# Editing a minibinder against a Microbacterium thioredoxin domain

The target is a thioredoxin domain-containing protein from Microbacterium. Its binding site pairs an exposed strand with a neighboring helix.

Target sequence: MFEGVTETGEAVSSDDFLGDVLVVNFWYAACGPCIVEAPLLEQVWQKSKDEDVSFLGVNTYDQPATALSFAKDNGVTYPSVIDVVDGRVKLAFAQVTPIQATPTTLVIDRQGRVAARIIGQLASASILSTLVSDALDEDSP

Starting binder, 63 residues: QKFVEYDIPPDEAFERVMKKRLPPGYALPYVEGASTIIEVPLPDGSTLVFAIKDGKLYAVIRR

The two are predicted to dock like this:
């Protein structure tokens, strides 16, 4: 359960994502591994955006203008909540799973449960795609 | 050895373990300098944990 404002000034809340698999990525602009993984996250977003999947960044240290420049420079098209002032969005996720490294990527299933936690730089788009596909399928033996 | 080293690319190994086409190991090696840790909670309350180090995937179920 969270509420926040994106880098473009739009309000977002956890209610906007009900019924979707939600990929949450914790990042900031000066984070080298965040830069390296950005195109991989975007590849998965582009492949999955027409399914019941949403992506949301949570920017932990930057002002909106810096987050916008990062998105433009790195081709990121999904929104990020700017969480620098009080860290409330990060705190909301921390209540159900540890978030002590940046980057961290969470895959949240349709019921709002943490289906996976990726700590550190995403190594390949296919890893995240597999996790998202598994979460969409819920009965993946 | 309790470690299972998969002799295929790490993303392929990851997919096969997730789809239960390969078994996880019984422990992770000490993964100082691992670039990525992936944790997948399982229905029985255990956690499937992956580590990627030096281009290789390792996997274990942690109770």
């Amino acid at each position: 359960m969270f509420e926040g404002v994106t880098e473009t000034g739009e309000a977002v809340s956890s209610d906007d994502f009900l019924g979707d698999v939600l990929v949450v990525n914790f990042w900031y602009a000066a984070c080298g591994p965040c830069i390296v993984e950005a195109p991989l996250l975007e590849q998965v977003w582009q492949k999955s955006k027409d399914e019941d999947v949403s992506f949301l960044g949570v920017n932990t240290y930057d002002q909106p203008a810096t987050a916008l420049s990062f998105a433009k420079d790195n081709g990121v098209t999904y929104p990020s909540v700017i969480d620098v002032v009080d860290g409330r969005v990060k705190l909301a996720f921390a209540q159900v799973t540890p978030i002590q490294a940046t980057p961290t990527t969470l895959v949240i299933d349709r019921q709002g449960r943490v289906a996976a936690r990726i700590i550190g730089q995403l190594a390949s788009a296919s890893i995240l795609s597999t996790l998202v596909s598994d979460a969409l399928d819920e009965d993946s033996p | 050895q309790k470690f299972v080293e998969y002799d295929i690319p790490p993303d392929e190994a990851f997919e096969r373990v997730m789809k239960k086409r390969l078994p996880p190991g019984y422990a992770l090696p000490y993964v100082e300098g691992a670039s990525t840790i992936i944790e997948v909670p399982l229905p029985d309350g255990s956690t499937l944990v992956f580590a990627i180090k030096d281009g290789k995937l390792y996997a274990v179920i942690r109770r």

Residues numbered above 100 here belong to the target, and the rest to the binder. The binder's third strand runs along the target's, with backbone hydrogen bonds from Ile37 to Ile119 and from Glu39 to Arg117. Its first helix lays Phe14 and Met18 against the target helix.

All structures and effects on binding are computed from a model of the interface, not measured. Each mutant is made from, and compared with, the best design so far, called the parent.

1. The first mutant carries F14L, K19Y and P41I, and is predicted to be a looser binder than the parent. Phe14 reaches across target Ile127, Thr130 and Leu131, while the smaller leucine holds only Thr130. Tyr19 just grazes the helix. Ile41 gains packing on Val114 and Ala115, plus a backbone hydrogen bond to Ala115 that proline cannot donate, but the lost helix coverage may matter more.

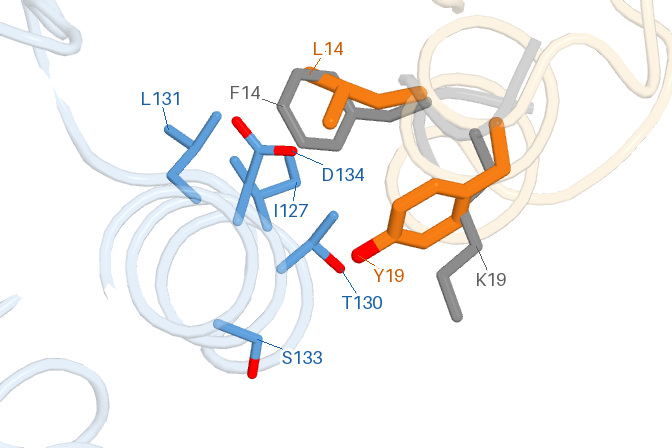
F14L and K19Y near target Ile127, Thr130, Leu131 and Asp134, with old side chains gray, new ones orange and target residues blue. These views use one predicted model apiece and draw its polar contacts as dashes; a bond that most other predictions lack is treated as absent in the text.

2. Here F14K and P41F sharply lower predicted binding. The model cannot place the binder with confidence, so there are no new contacts to read. Lysine would bring a charge to greasy Ile127 and Leu131, a plausible cost, though Phe41 may contribute.

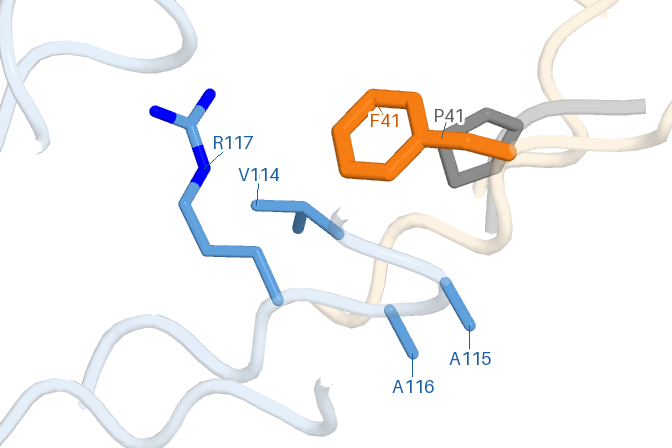
P41F beside target Val114, Ala115, Ala116 and Arg117.

3. Taken together, I37Y, V40I and P41F appear to disfavor binding in the model. Tyr37 keeps the backbone bond and packing with target Ile119, Ile40 reaches Leu131, and Phe41 meets Val114 and Ala116 while bonding to Ala115's backbone. Binder Met18, however, loses Leu131. Added bulk on the strand may disturb how the binder's helix sits.

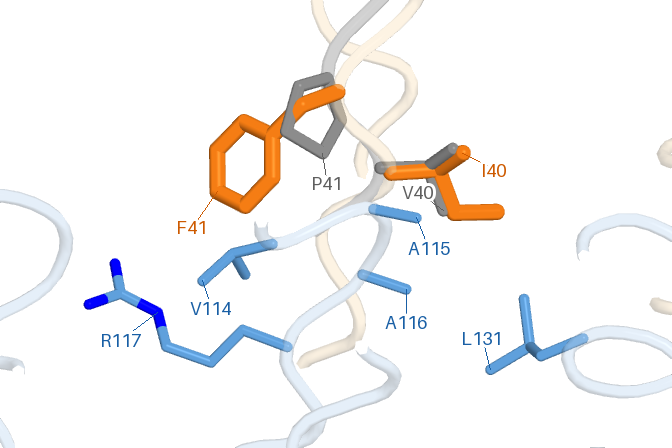
P41F and V40I near target Val114 through Arg117 and Leu131.

4. With M18Q and K20V, the binder is expected to hold the target much more loosely, and no reliable pose emerges. Lys20 has no steady target contact in the parent, whereas Met18 lies against Thr130, Leu131 and Asp134. Trading its nonpolar side chain for a polar amide is the likelier problem.

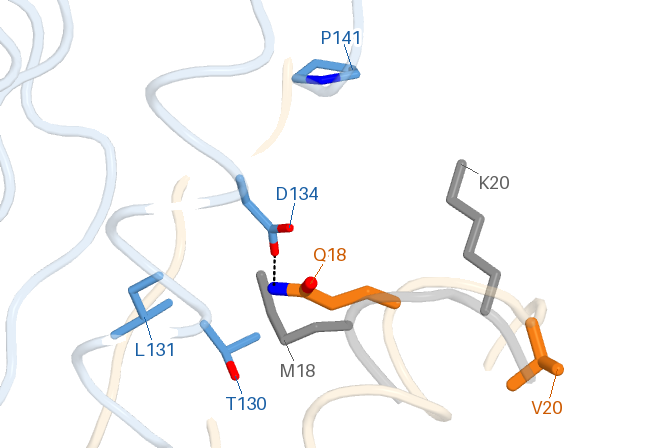
M18Q and K20V with target Thr130, Leu131 and Asp134.

5. The next mutant combines K19V, S35T and I38Q, and is modelled as a far looser binder, with an uncertain placement. Lys19 and Ser35 have little to do with the target, but Ile38 nestles against Ile118 and Ile127, linking its strand and helix. Glutamine probably suits that hydrophobic spot poorly.

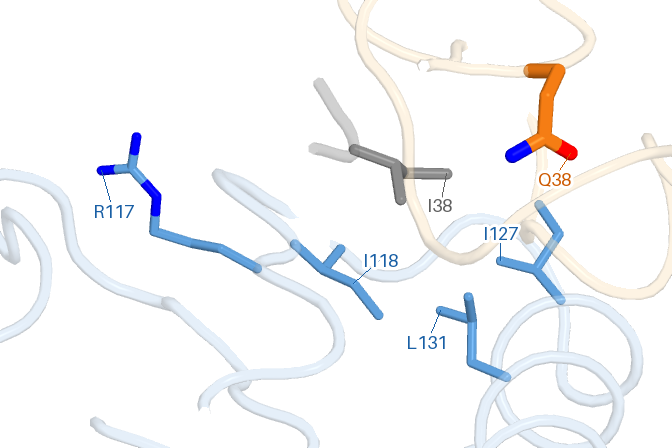
I38Q, laid onto the parent's pose, among target Arg117, Ile118, Ile127 and Leu131.

6. Here P29I and T47N lower computed binding. These positions, on the binder's second and fourth strands, make no steady target contact before or after, so the contacts leave the result unexplained.

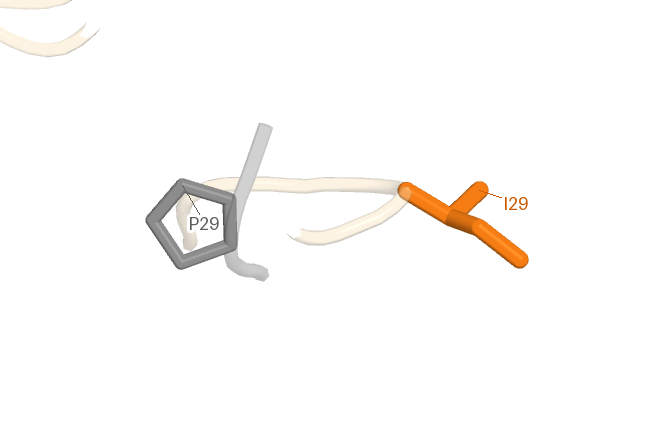
P29I, with the old binder laid onto the new pose and no target residue close enough to draw.

7. As a pair, F14Y and E39Q are predicted to disfavor binding. Tyr14 covers the same three target residues as phenylalanine, but neighboring Met18 loses Thr130 and Leu131. Gln39 keeps the backbone bond to Arg117 and replaces the salt bridge with a neutral hydrogen bond and packing. Either the thinner helix contact or the missing charge could be responsible.

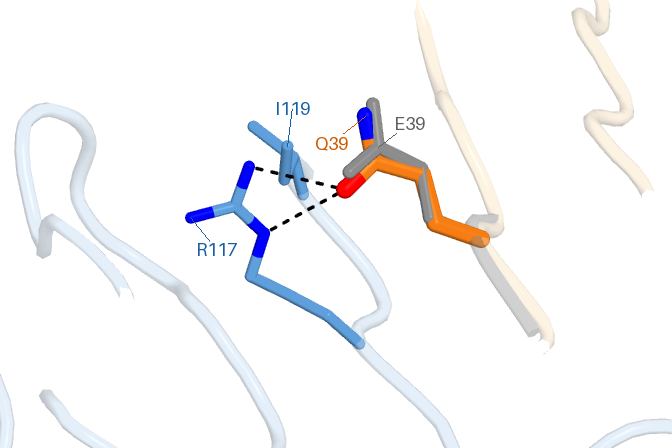
E39Q beside target Arg117 and Ile119.

8. With D11E and E15K, the binder is expected to hold the target about as tightly as the parent, which stays in place. The longer Glu11 gives up Asp11's hydrogen bond to target Ser126, and position 15 only brushes Thr130 with either charge. This polar rim seems fairly forgiving.

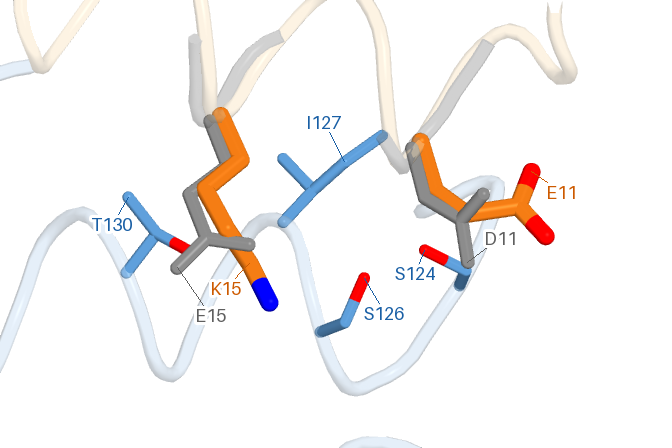
D11E and E15K near target Ser124, Ser126, Ile127 and Thr130.

9. This mutant carries P10V and V60A, and is predicted to be a tighter binder, so it becomes the parent. Val10, in the first helix, lightly touches target Ile127, where proline had no steady contact. Asp11 moves its hydrogen bond from Ser126 to Ser124 and now rests against Ser126. The helix may be seated better, although an effect of Ala60, off the interface, cannot be excluded.

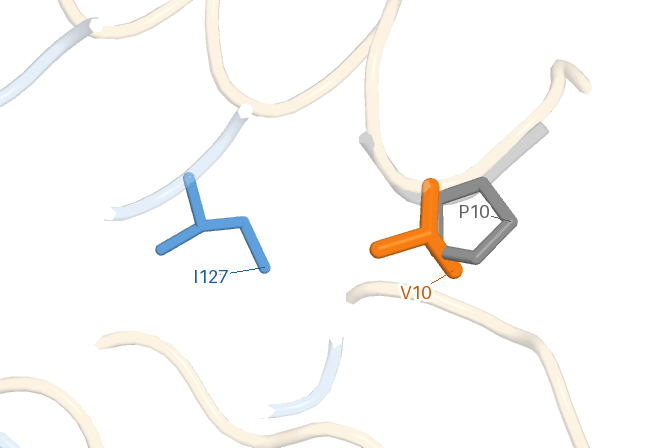
P10V beside target Ile127.

10. Here F14Y and T36W greatly lower modelled binding. Trp36 spreads over target Ile118, the loop from Gly120 to Ser124, and Ile127, but forfeits Thr36's hydrogen bond to the Gln121 backbone. Tyr14 keeps its contacts while Met18 again loses Thr130 and Leu131, and Asp11 stops packing on Ser126. The indole's broad footprint apparently does not make up for these losses.

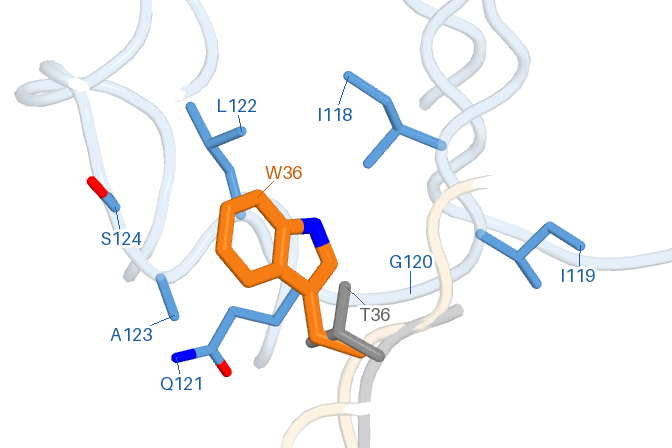
T36W against target Ile118 through Ser124.

11. Together, V10S and F14V appear in the model to disfavor binding strongly, and the pose becomes unreliable. Both edits remove hydrophobic surface facing target Ile127, and valine is probably too short to span the helix as Phe14 does.

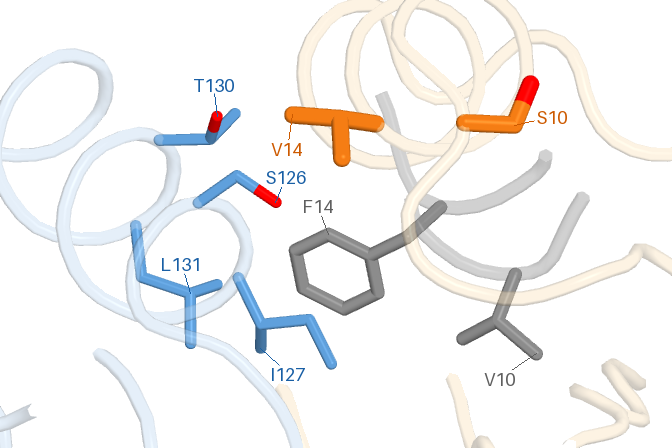
F14V and V10S near target Ser126, Ile127, Thr130 and Leu131.

12. With T36L and I38S, predicted binding is far looser, again without a trustworthy pose. Leucine lacks the hydroxyl that threonine can offer target Gln121, and the small, polar serine would leave Ile118 and Ile127 poorly covered. Either could account for the drop.

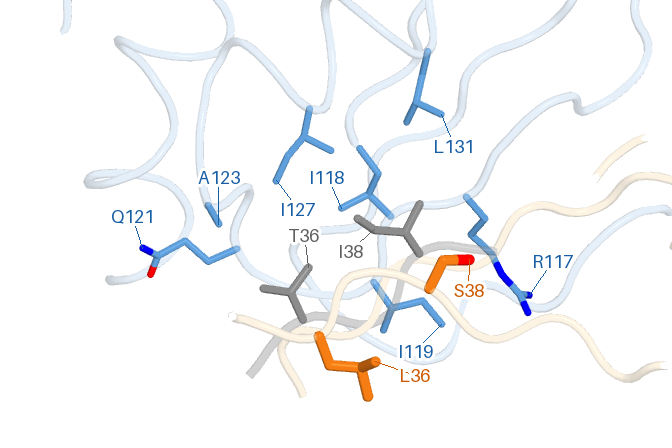
I38S and T36L near target Ile118, Gln121 and Ile127.

13. The mutant with F14W, E15A and I37L is computed to be a looser binder. Trp14 retains Phe14's contacts and adds a hydrogen bond to target Thr130, Leu37 preserves the pairing with Ile119, and Ala15 gives up only a faint touch. Yet Met18 loses Leu131 and Asp134, suggesting that a larger ring at 14 crowds its neighbor.

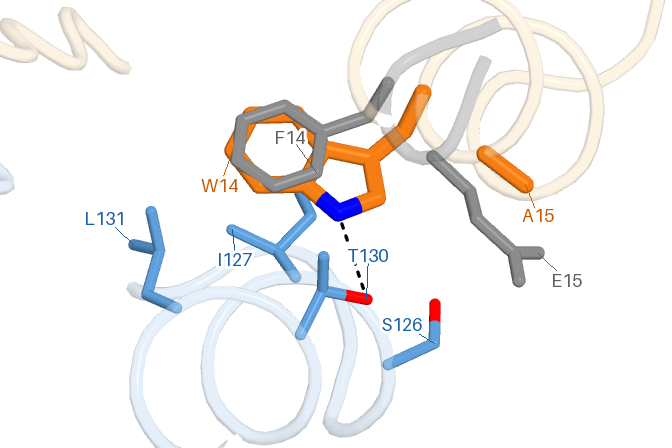
F14W and E15A near target Ser126, Ile127, Thr130 and Leu131.

14. Here I37V and E39Q lower predicted binding. Both backbone bonds survive, and Val37 still packs on target Ile119. The clearest change is that the salt bridge to Arg117 again becomes a neutral hydrogen bond. That points to a preference for an acid, though the smaller valine may share the blame.

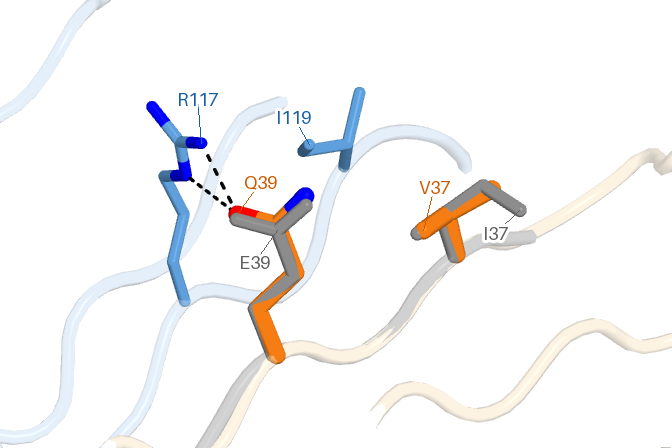
E39Q and I37V opposite target Arg117 and Ile119.

15. In combination, F14I and I37V appear to disfavor modelled binding. Val37 keeps its partner, but Ile14 reaches only target Ile127, letting go of Thr130 and Leu131. Binder Ile38 also loses Ile127. The hydrophobic cluster seems to loosen without the ring, even as Asp11 regains its bond to Ser126.

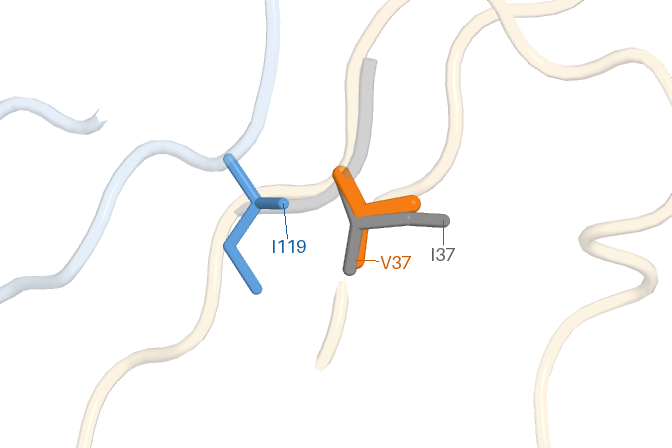
I37V beside target Ile119.

16. With R21K and L22S, the binder is expected to hold the target more tightly, and this becomes the parent. Both positions lie in the loop after the first helix, and neither previously had a steady target contact. Lys21 now forms a salt bridge with target Asp134. Arginine is also positive, so the gain may reflect geometry, perhaps helped by Ser22 reshaping the loop.

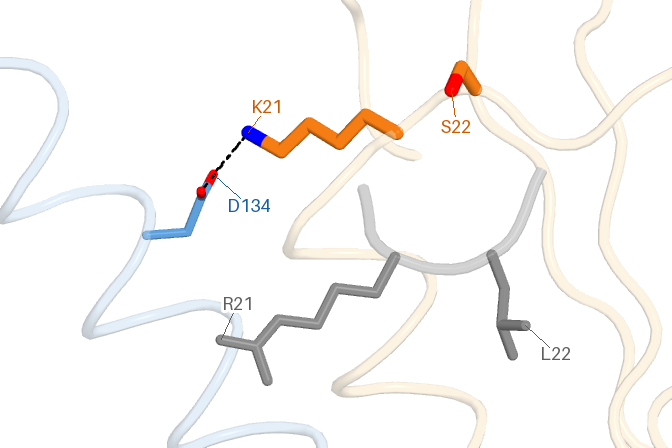
R21K and L22S near target Asp134, with the old binder laid onto the new pose.

17. This mutant carries F14M, M18K and P41I, and is predicted to be a much looser binder, with no dependable pose. It alters both main contacts with the target helix, removing the ring at 14 and putting a charge near Leu131. Any attraction between Lys18 and Asp134, or backbone bond from Ile41, seems insufficient to compensate.

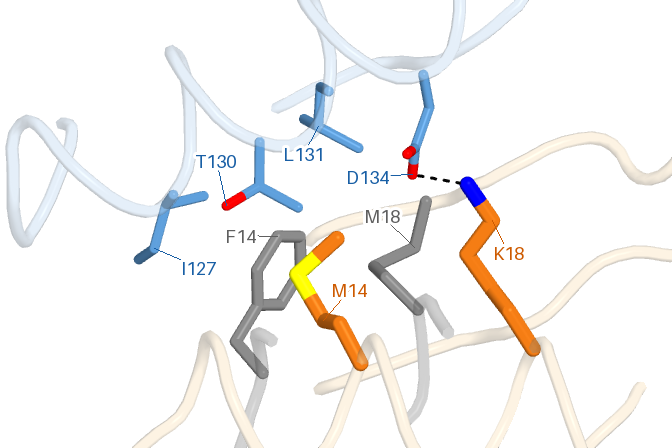
F14M and M18K near target Ile127, Thr130, Leu131 and Asp134.

18. Here K2R, A27I and P29V raise computed binding, and all are carried forward. None of these positions contacts the target steadily before or after, so the interface offers no explanation. Isoleucine and valine suit strands and might steady the binder's second strand, but P29I belonged to a mutant that fared worse, so removing that proline is no guarantee.

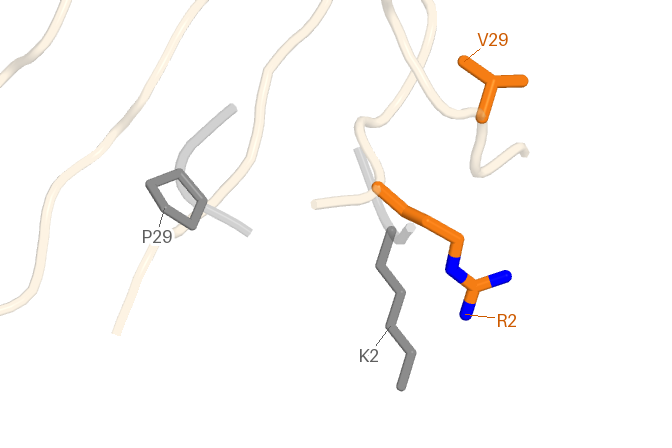
K2R and P29V, with no target residue close enough to draw.

19. Taken together, G33D and A34P are predicted to disfavor binding. Neither the old nor the new residues contact the target steadily. They sit in the loop leading into the pairing strand, where lost flexibility could matter, but the contacts do not show a cause.

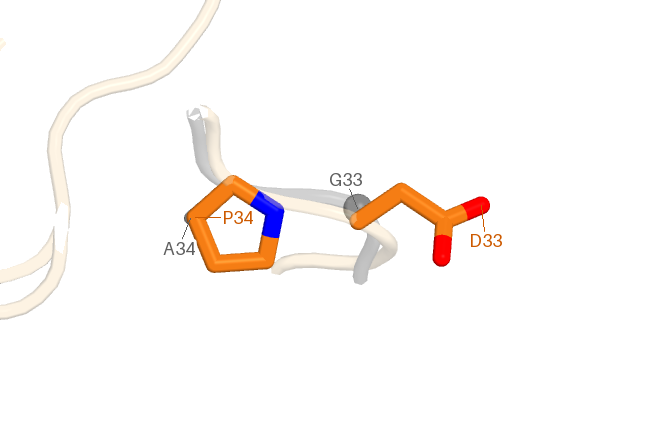
G33D and A34P, with no target residue near enough to be shown.

The best design is mutant 18, which carries K2R, P10V, R21K, L22S, A27I, P29V and V60A. It is predicted to bind far better than the start, with a confidently modelled interface.

Final sequence: QRFVEYDIPVDEAFERVMKKKSPPGYILVYVEGASTIIEVPLPDGSTLVFAIKDGKLYAAIRR

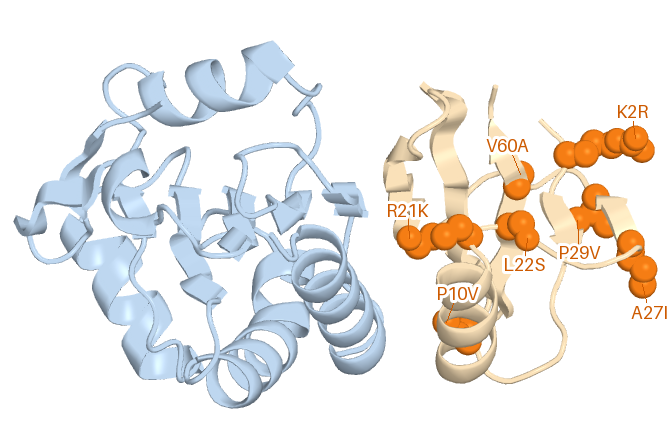
The final complex, with the target pale blue, the binder pale orange and side chains that differ from the start as orange spheres.

The predictions favor a binder that pairs with the target's strand while covering the hydrophobic face of its helix. On the binder's strand, that means Thr36 bonding to Gln121's backbone, Ile37 pairing with Ile119, a nonpolar Ile38 against Ile118 and Ile127, and an acidic Glu39 facing Arg117. On its helix, Phe14 spans Ile127, Thr130 and Leu131 while leaving room for Met18. Polar residues finish the rim: Asp11 bonds to Ser124, Glu15 to Ser126, and Lys21 pairs with Asp134.

Because edits always came in groups, each preference is an inference. Still, the predictions argue against smaller, larger or charged replacements for Phe14, polar residues at 18 or 38, bulk at 36 and a neutral residue at 39. Extra packing at 41 never comes with a net gain. What they favor is keeping the core intact and refining the edges and the scaffold around it.